Scientist: The target is a STAS domain-containing protein from Trichlorobacter lovleyi, or possibly one domain of it.

Target sequence: MTGQLELTGELTIGMAEELVTTLQKALQGNPQLHVDLTAVEQLDTAVAQILVATKLQAIQNATPLTFSCSPAVSQRLRTIGIQL

Starting minibinder, 94 residues: SKEEVKKALNLMIEFFKNLLKGKMKGEPSEIEKNAYKLQIEALEKIIKEGLFDKAEKIIKEFREKEKNVKKDDPEEKRKFMLEVVDKVFDAVFN

In silico complex, binder last:
């Protein structure tokens, strides 16, 4: 059973501590996790790095983690060289 | 100058190294450790690839705004540095 986490709006560095806490709890609480970013309109580079860090933690924990992204977020991630 | 920009980027790297050591806000979580390492790598990439022109604009703005940061407030200093680094990344990688 795949846990579901939906994030919305603009994700900025001002939310970084709350976002880390949310992602950490979701990873710990689910044997596999999907993070839905399709309703995220914008994210900054610091938030993108937190998402990569979360993927790295999931790999280390052997927890399957997938993301879905809006086209805008997908393009932003490609521009900064990040593949989730 | 390039030397001034490189010096500022190295200070940002040292800032993240101190965060990894737990010296500024205590022991980081595992996600935070991974994020700080990625941020160091990105700063090192800027230096290695000589991407100084875009970073210089942000660093000059940082010097002017630093005058308004409370010097005896470590939390304000940390938040200020995080914002500067984020703007440098956006300027260089976007």
């Amino acid at each position: 059973m795949t846990g579901q986490l939906e994030l919305t709006g603009e994700l900025t560095i001002g939310m970084a501590e709350e976002l880390v806490t949310t992602l950490q709890k979701a990873l710990q609480g689910n044997p596999q996790l999907h993070v839905d970013l399709t309703a995220v309109e914008q994210l900054d580079t610091a938030v993108a790095q937190i998402l990569v860090a979360t993927k790295l933690q999931a790999i280390q924990n052997a927890t399957p983690l997938t993301f879905s992204c809006s086209p805008a977020v997908s393009q932003r991630l490609r521009t900064i060289g990040i593949q989730l | 100058s390039k030397e001034e920009v490189k010096k500022a980027l190295n200070l940002m790297i040292e800032f993240f190294k101190n965060l990894l050591k737990g010296k500024m806000k205590g022991e980081p979580s595992e996600i935070e450790k991974n994020a700080y390492k990625l941020q160091i790598e990105a700063l090192e990439k800027i230096i290695k690839e000589g991407l100084f022109d875009k970073a210089e604009k942000i660093i000059k703005e940082f010097r002017e705004k630093e005058k308004n940061v409370k010097k005896d407030d470590p939390e304000e200093k940390r938040k200020f540095m995080l914002e500067v680094v984020d703007k440098v990344f956006d300027a260089v990688f976007n």

What does the site look like?

Colleague: It is mostly helical. The target offers nonpolar residues such as Val20, Leu23, Ile50, Val52, Ala53 and Leu56, along with polar and charged ones such as Glu17, Asp44, Thr45, Gln49, Gln57 and Arg76. The binder faces them with helices 2 and 4. Every structure and binding effect we discuss is computed, not measured.

Scientist: Each candidate is compared with the incumbent, the best design so far. The first swaps binder leucine 82 to glutamate, in helix 4, where the leucine grazes target Ile13. What happens?

Colleague: It is a poorer predicted binder, and it cannot be placed reliably on the target. A charge beside nonpolar Ile13 may be costly.

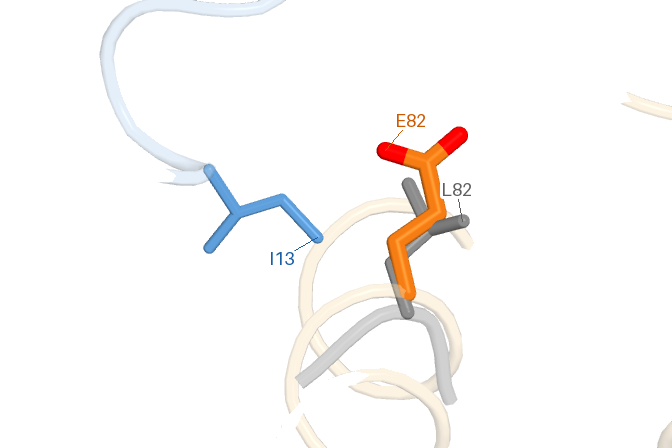
Leucine 82 to glutamate near target Ile13, with the old side chain gray, the new one orange and target residues blue. Here and below, any dashes link polar atoms that lie close in one sampled model; some don't hold up in repeat predictions, and the text doesn't count them.

Scientist: Binder Phe93, in the same helix, brushes target Thr79 and Ile80. What about phenylalanine 93 to histidine?

Colleague: That also gives a poorer predicted binder, with an uncertain placement. Even this light contact may favor a nonpolar ring.

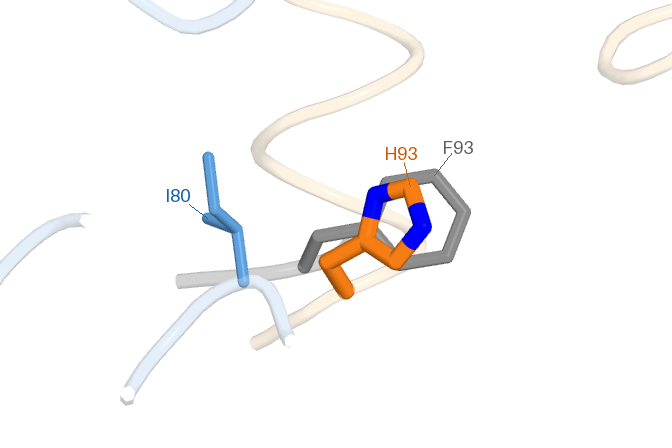
Phenylalanine 93 to histidine, beside target Ile80.

Scientist: Next come leucine 38 to glutamine, phenylalanine 89 to glutamine and phenylalanine 93 to methionine. Binder Leu38, in helix 2, rests against target Val52, Ala53 and Leu56. In helix 4, Phe89 meets target Thr45 and Gln49, while Phe93 skims target Thr79 and Ile80.

Colleague: This is a far poorer predicted binder, and no dependable arrangement emerges. Putting polar amides in place of hydrophobic packing probably hurts, but no single swap can be blamed.

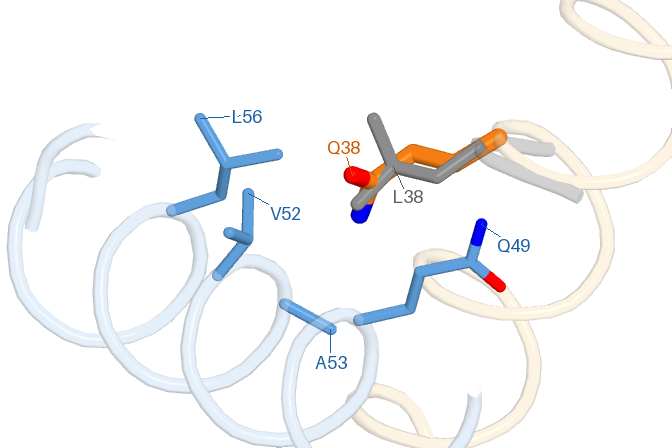
Leucine 38 to glutamine, with target Gln49, Val52, Ala53 and Leu56.

Scientist: Binder Glu30, in helix 2, lies against target Gln57. How does glutamate 30 to alanine fare?

Colleague: Predicted binding is about the same, so the starting design stays. Ala30 still touches Gln57, suggesting that this contact doesn't need the carboxylate.

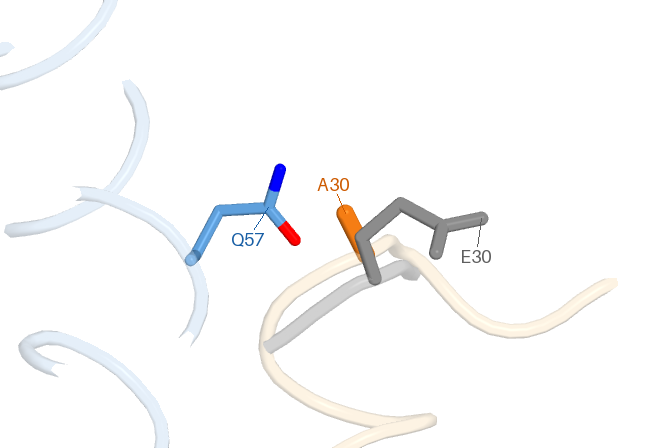
Glutamate 30 to alanine, beside target Gln57.

Scientist: Its neighbor Ile31 nestles among target Val20, Leu23, Gln24, Thr54 and Gln57. What does isoleucine 31 to phenylalanine do?

Colleague: It makes a much poorer predicted binder whose position on the target is unresolved. The rigid ring is probably too bulky for the space isoleucine fills.

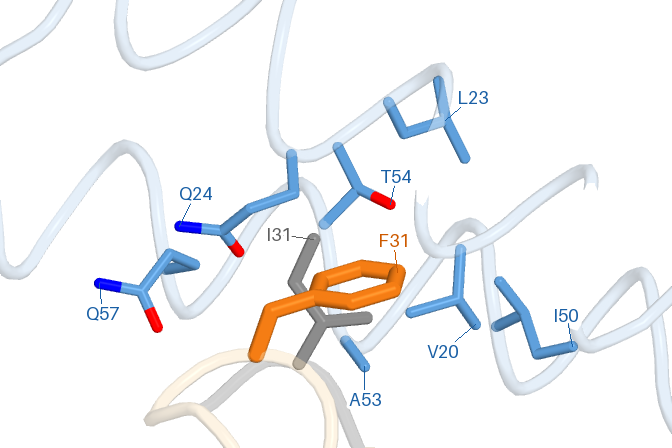
Isoleucine 31 to phenylalanine, among target residues including Val20, Leu23, Gln24, Thr54 and Gln57.

Scientist: Farther along helix 2, binder Gln39 hydrogen-bonds to target Gln49. What about glutamine 39 to arginine?

Colleague: This candidate is a better predicted binder and becomes the incumbent. Arg39 keeps the bond to Gln49 and adds one to the backbone of target Ala46. Its longer reach and extra hydrogen-bond donors likely let it bridge them.

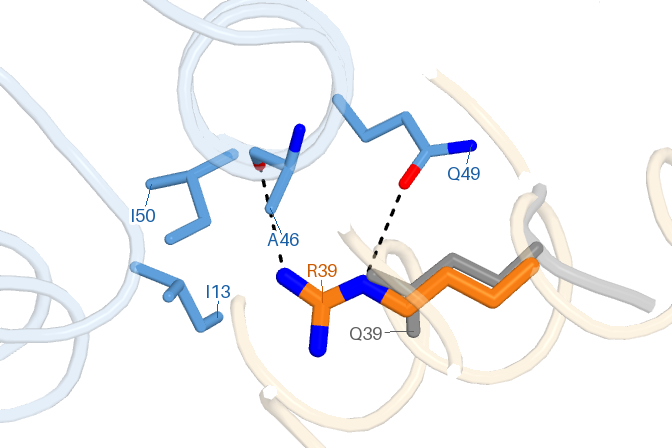
Glutamine 39 to arginine, with target Ile13, Ala46, Gln49 and Ile50.

Scientist: With Arg39 in place, take phenylalanine 89 to histidine. The binder's phenyl ring lies against target Thr45 and Gln49.

Colleague: The result is a far poorer predicted binder. His89 retains Thr45 but loses Gln49, and binder Arg39 now touches target Ala46 without the backbone hydrogen bond. A polar ring may be a poor substitute for hydrophobic contact here.

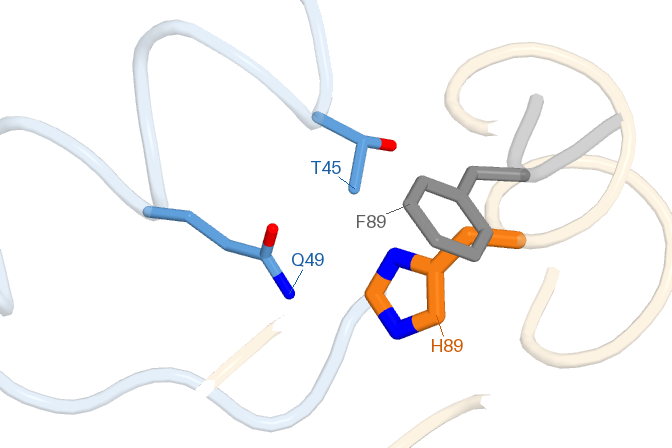
Phenylalanine 89 to histidine, with target Thr45 and Gln49.

Scientist: Binder Asn34, in helix 2, contacts target Ala53 and Leu56 and hydrogen-bonds to the Ala53 backbone. How does asparagine 34 to lysine compare?

Colleague: It is a better predicted binder, so Lys34 joins Arg39 in the incumbent. Lysine gives up the backbone bond but lies along target Ala53, Leu56 and Gln57 and hydrogen-bonds to Gln57 and Gln60. Its hydrocarbon stem seems to suit the nonpolar surface while its amine reaches the amides. Nearby, binder Ala35 gains contact with target Ile50, and binder Glu30 eases off target Gln57.

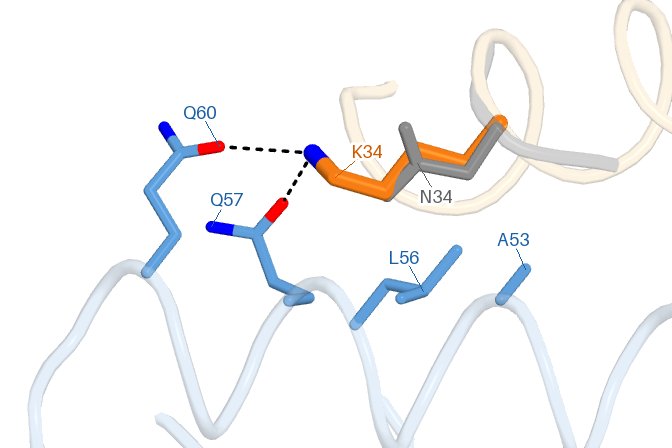
Asparagine 34 to lysine, with target Ala53, Leu56, Gln57 and Gln60.

Scientist: And glutamate 41 to lysine? Binder Glu41, also in helix 2, has no lasting contact with the target.

Colleague: Predicted binding hardly moves, and the swap is dropped. Lys41 finds no stable partner either, which probably explains why reversing the charge matters so little.

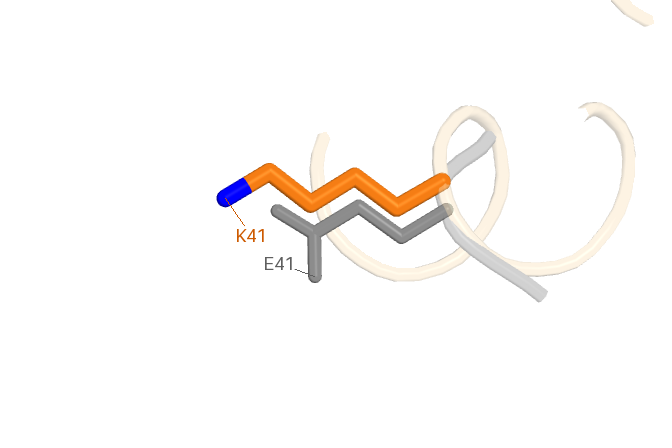
Glutamate 41 to lysine, with no target residue close enough to draw.

Scientist: Now combine leucine 38 to tyrosine, arginine 78 to histidine and aspartate 86 to tryptophan. Binder Leu38 currently meets target Gln49, Val52 and Ala53. In helix 4, Arg78 forms a salt bridge with target Glu17, and Asp86 touches target Ile13 near the like charge of target Asp44.

Colleague: Together they give a much poorer predicted binder with no trustworthy placement. The large rings may crowd the interface, and histidine is unlikely to preserve the salt bridge, but these effects can't be separated.

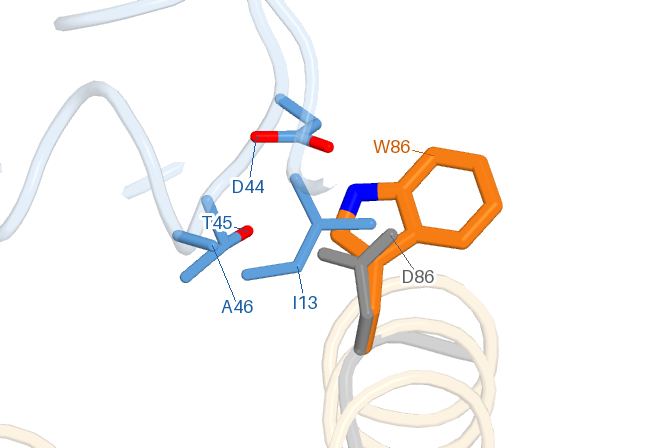
Aspartate 86 to tryptophan, laid onto the earlier design's pose, with target Ile13, Asp44, Thr45 and Ala46.

Scientist: What about arginine 39 to leucine? The binder's arginine hydrogen-bonds to target Gln49 and the backbone of target Ala46.

Colleague: That is a far poorer predicted binder. Leu39 leans on Gln49, but its side chain cannot form hydrogen bonds. Both glutamine and arginine can, so this position appears to need that ability.

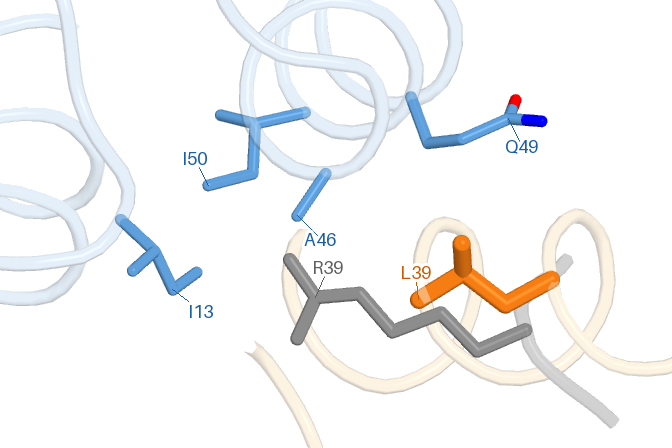
Arginine 39 to leucine, with target Ile13, Ala46, Gln49 and Ile50.

Scientist: Back to binder Leu38, against target Gln49, Val52 and Ala53. What does leucine 38 to histidine do alone?

Colleague: It yields a much poorer predicted binder, too uncertain in position to assign contacts. This largely nonpolar patch probably prefers an aliphatic side chain. That also fits the glutamine and tyrosine candidates, although they carry other swaps.

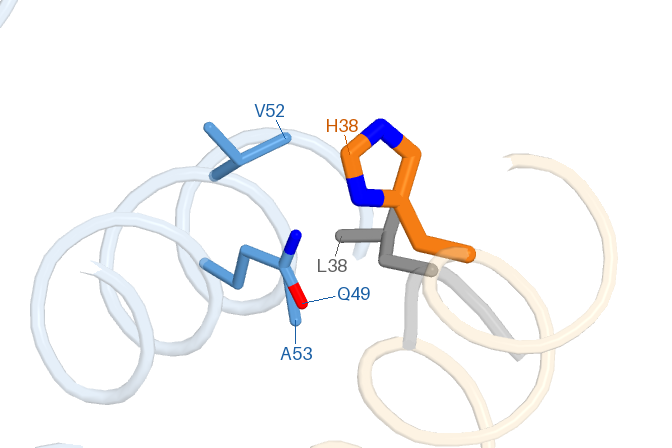
Leucine 38 to histidine, with target Gln49, Val52 and Ala53.

Scientist: Then isoleucine 31 to methionine, where the binder sits among target Val20, Leu23, Gln24, Thr54 and Gln57?

Colleague: Methionine makes it a far poorer predicted binder. Met31 keeps those neighbors and adds target Ala53. Binder Ser29 gains a hydrogen bond to target Gln24, while binder Ala35 loses target Ile50. The contacts don't readily explain so large a drop. Given the phenylalanine result, isoleucine's compact, branched shape may be what matters.

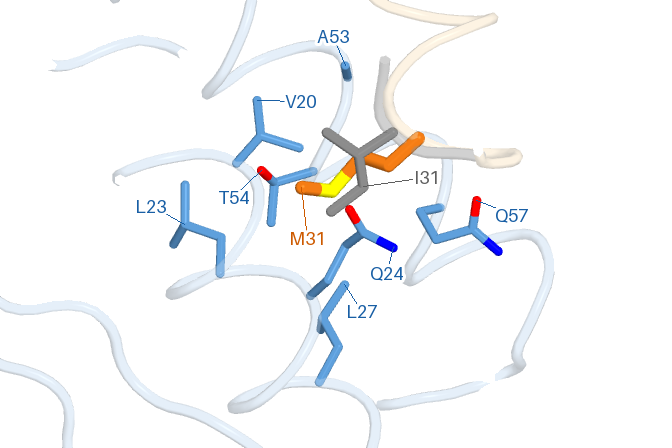
Isoleucine 31 to methionine, among target residues including Val20, Leu23, Gln24, Ala53, Thr54 and Gln57.

Scientist: In the incumbent, binder Glu30 only skims target Gln57. How about glutamate 30 to arginine?

Colleague: It is a comparable predicted binder, and the incumbent stands. Arg30 settles against Gln57, binder Asp90 gains a hydrogen bond to the backbone of target Thr45, and binder Leu38 loses contact with target Gln49. With acidic, small and basic residues faring alike, position 30 looks permissive.

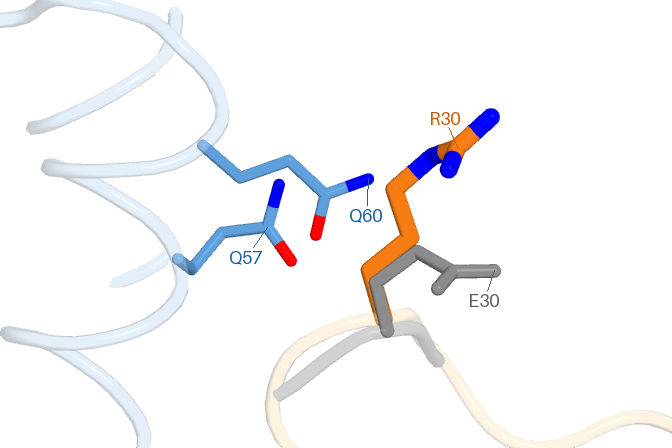
Glutamate 30 to arginine, with target Gln57 and Gln60.

Scientist: Another candidate has serine 29 to leucine, leucine 82 to isoleucine and phenylalanine 89 to leucine. Ser29, in a binder loop, grazes target Val20. In helix 4, Leu82 brushes target Ile13 and Phe89 rests on target Thr45.

Colleague: This one is a much poorer predicted binder. Leu29 and Ile82 sit more fully against Val20 and Ile13, but Leu89 only just reaches target Gln49. Binder Arg39 loses its bond to the target's Ala46 backbone. Meanwhile, the backbone of binder Ile31 gains a hydrogen bond to target Gln24, and binder Asp86 is no longer close to target Asp44. These mixed changes point to no clear cause.

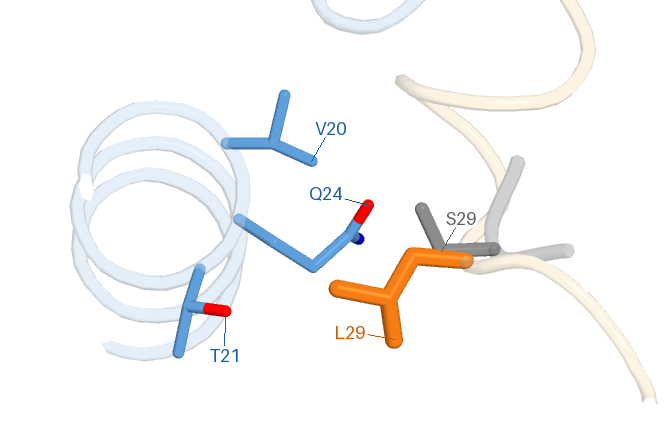
Serine 29 to leucine, with target Val20, Thr21 and Gln24.

Scientist: Binder Ala35, in helix 2, touches target Ile50. What follows from alanine 35 to glycine?

Colleague: A poorer predicted binder. Gly35 makes only a faint contact with target Ala53. Losing the methyl group probably costs packing against Ile50, and glycine may also loosen the helix.

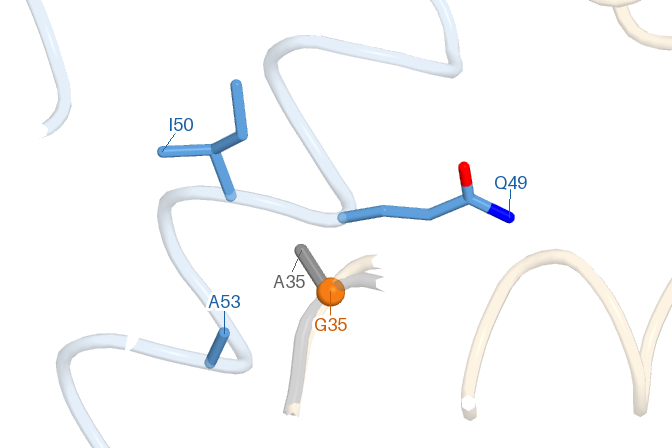
Alanine 35 to glycine, with target Gln49, Ile50 and Ala53.

Scientist: Consider aspartate 86 to asparagine, phenylalanine 89 to leucine and asparagine 94 to serine. Binder Asp86 touches target Ile13 close to target Asp44, and binder Phe89 meets target Thr45. Asn94, at the binder's tail, lightly contacts target Arg76, Thr79 and Ile80.

Colleague: The combination is a better predicted binder, and all three swaps are kept. Asn86 still touches Ile13 and hydrogen-bonds to the target's Asp44 and Ala46 backbone. Leu89 holds the Thr45 contact, and Ser94 grazes Arg76 and Thr79. New hydrogen bonds join the backbone of binder Leu38 to target Gln49, and binder Asp90 to the backbone of target Thr45, although binder Arg39 loses its bond to Ala46. Trading charge repulsion for a hydrogen bond at Asp44 is a plausible reason for the gain, but no candidate isolates it.

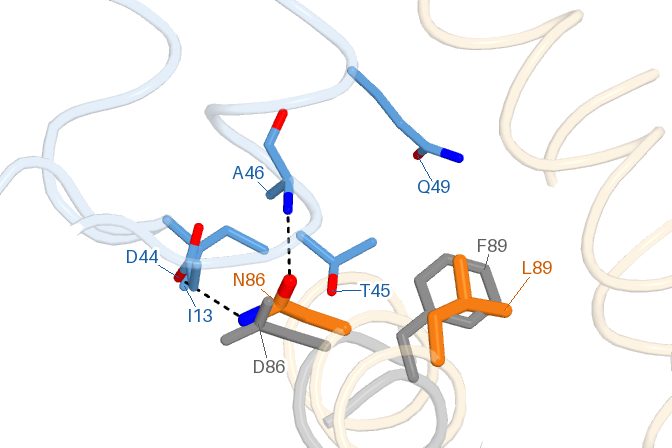
Aspartate 86 to asparagine and phenylalanine 89 to leucine, with target Ile13, Asp44, Thr45, Ala46 and Gln49.

Scientist: Which design comes out best overall?

Colleague: That one, carrying Lys34, Arg39, Asn86, Leu89 and Ser94. It is a far better predicted binder than the start, and its interface is modelled with confidence.

Final sequence: SKEEVKKALNLMIEFFKNLLKGKMKGEPSEIEKKAYKLRIEALEKIIKEGLFDKAEKIIKEFREKEKNVKKDDPEEKRKFMLEVVNKVLDAVFS

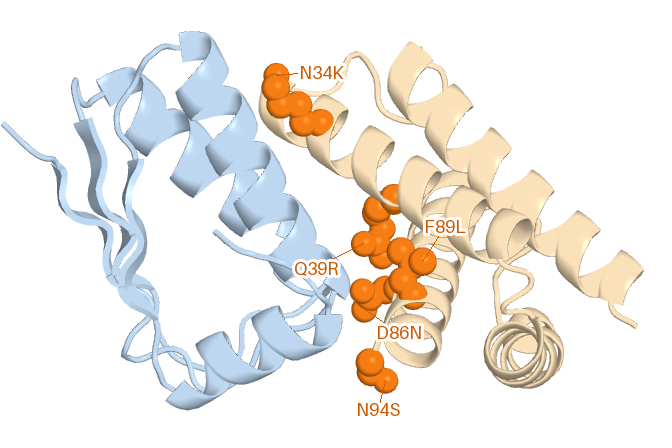
The final complex, with the target pale blue, the binder pale orange and side chains that differ from the start as orange spheres.

Scientist: So what does this target want from a binder?

Colleague: The predictions favor closely fitted aliphatic side chains on binder helix 2: Ile31 among target Val20, Leu23 and Thr54, Ala35 against target Ile50, and Leu38 against target Val52 and Ala53. Beside these, they favor long hydrogen-bond donors, with binder Lys34 reaching target Gln57 and Gln60, and binder Arg39 reaching target Gln49.

On helix 4, they favor a hydrophobic residue at 89 against target Thr45, though leucine there appears in both a better and a far poorer predicted binder. A neutral amide at binder position 86 probably suits target Asp44. The final model also retains salt bridges from binder Lys25 and Arg78 to target Glu17, and from binder Asp90 to target Arg76, none of them tested alone. Binder positions 30 and 41 tolerate the swaps tried.

The predictions argue against larger side chains at binder position 31, glycine at 35, polar rings at 38, 89 or 93, a negative charge at 82, and a side chain at 39 that cannot hydrogen-bond.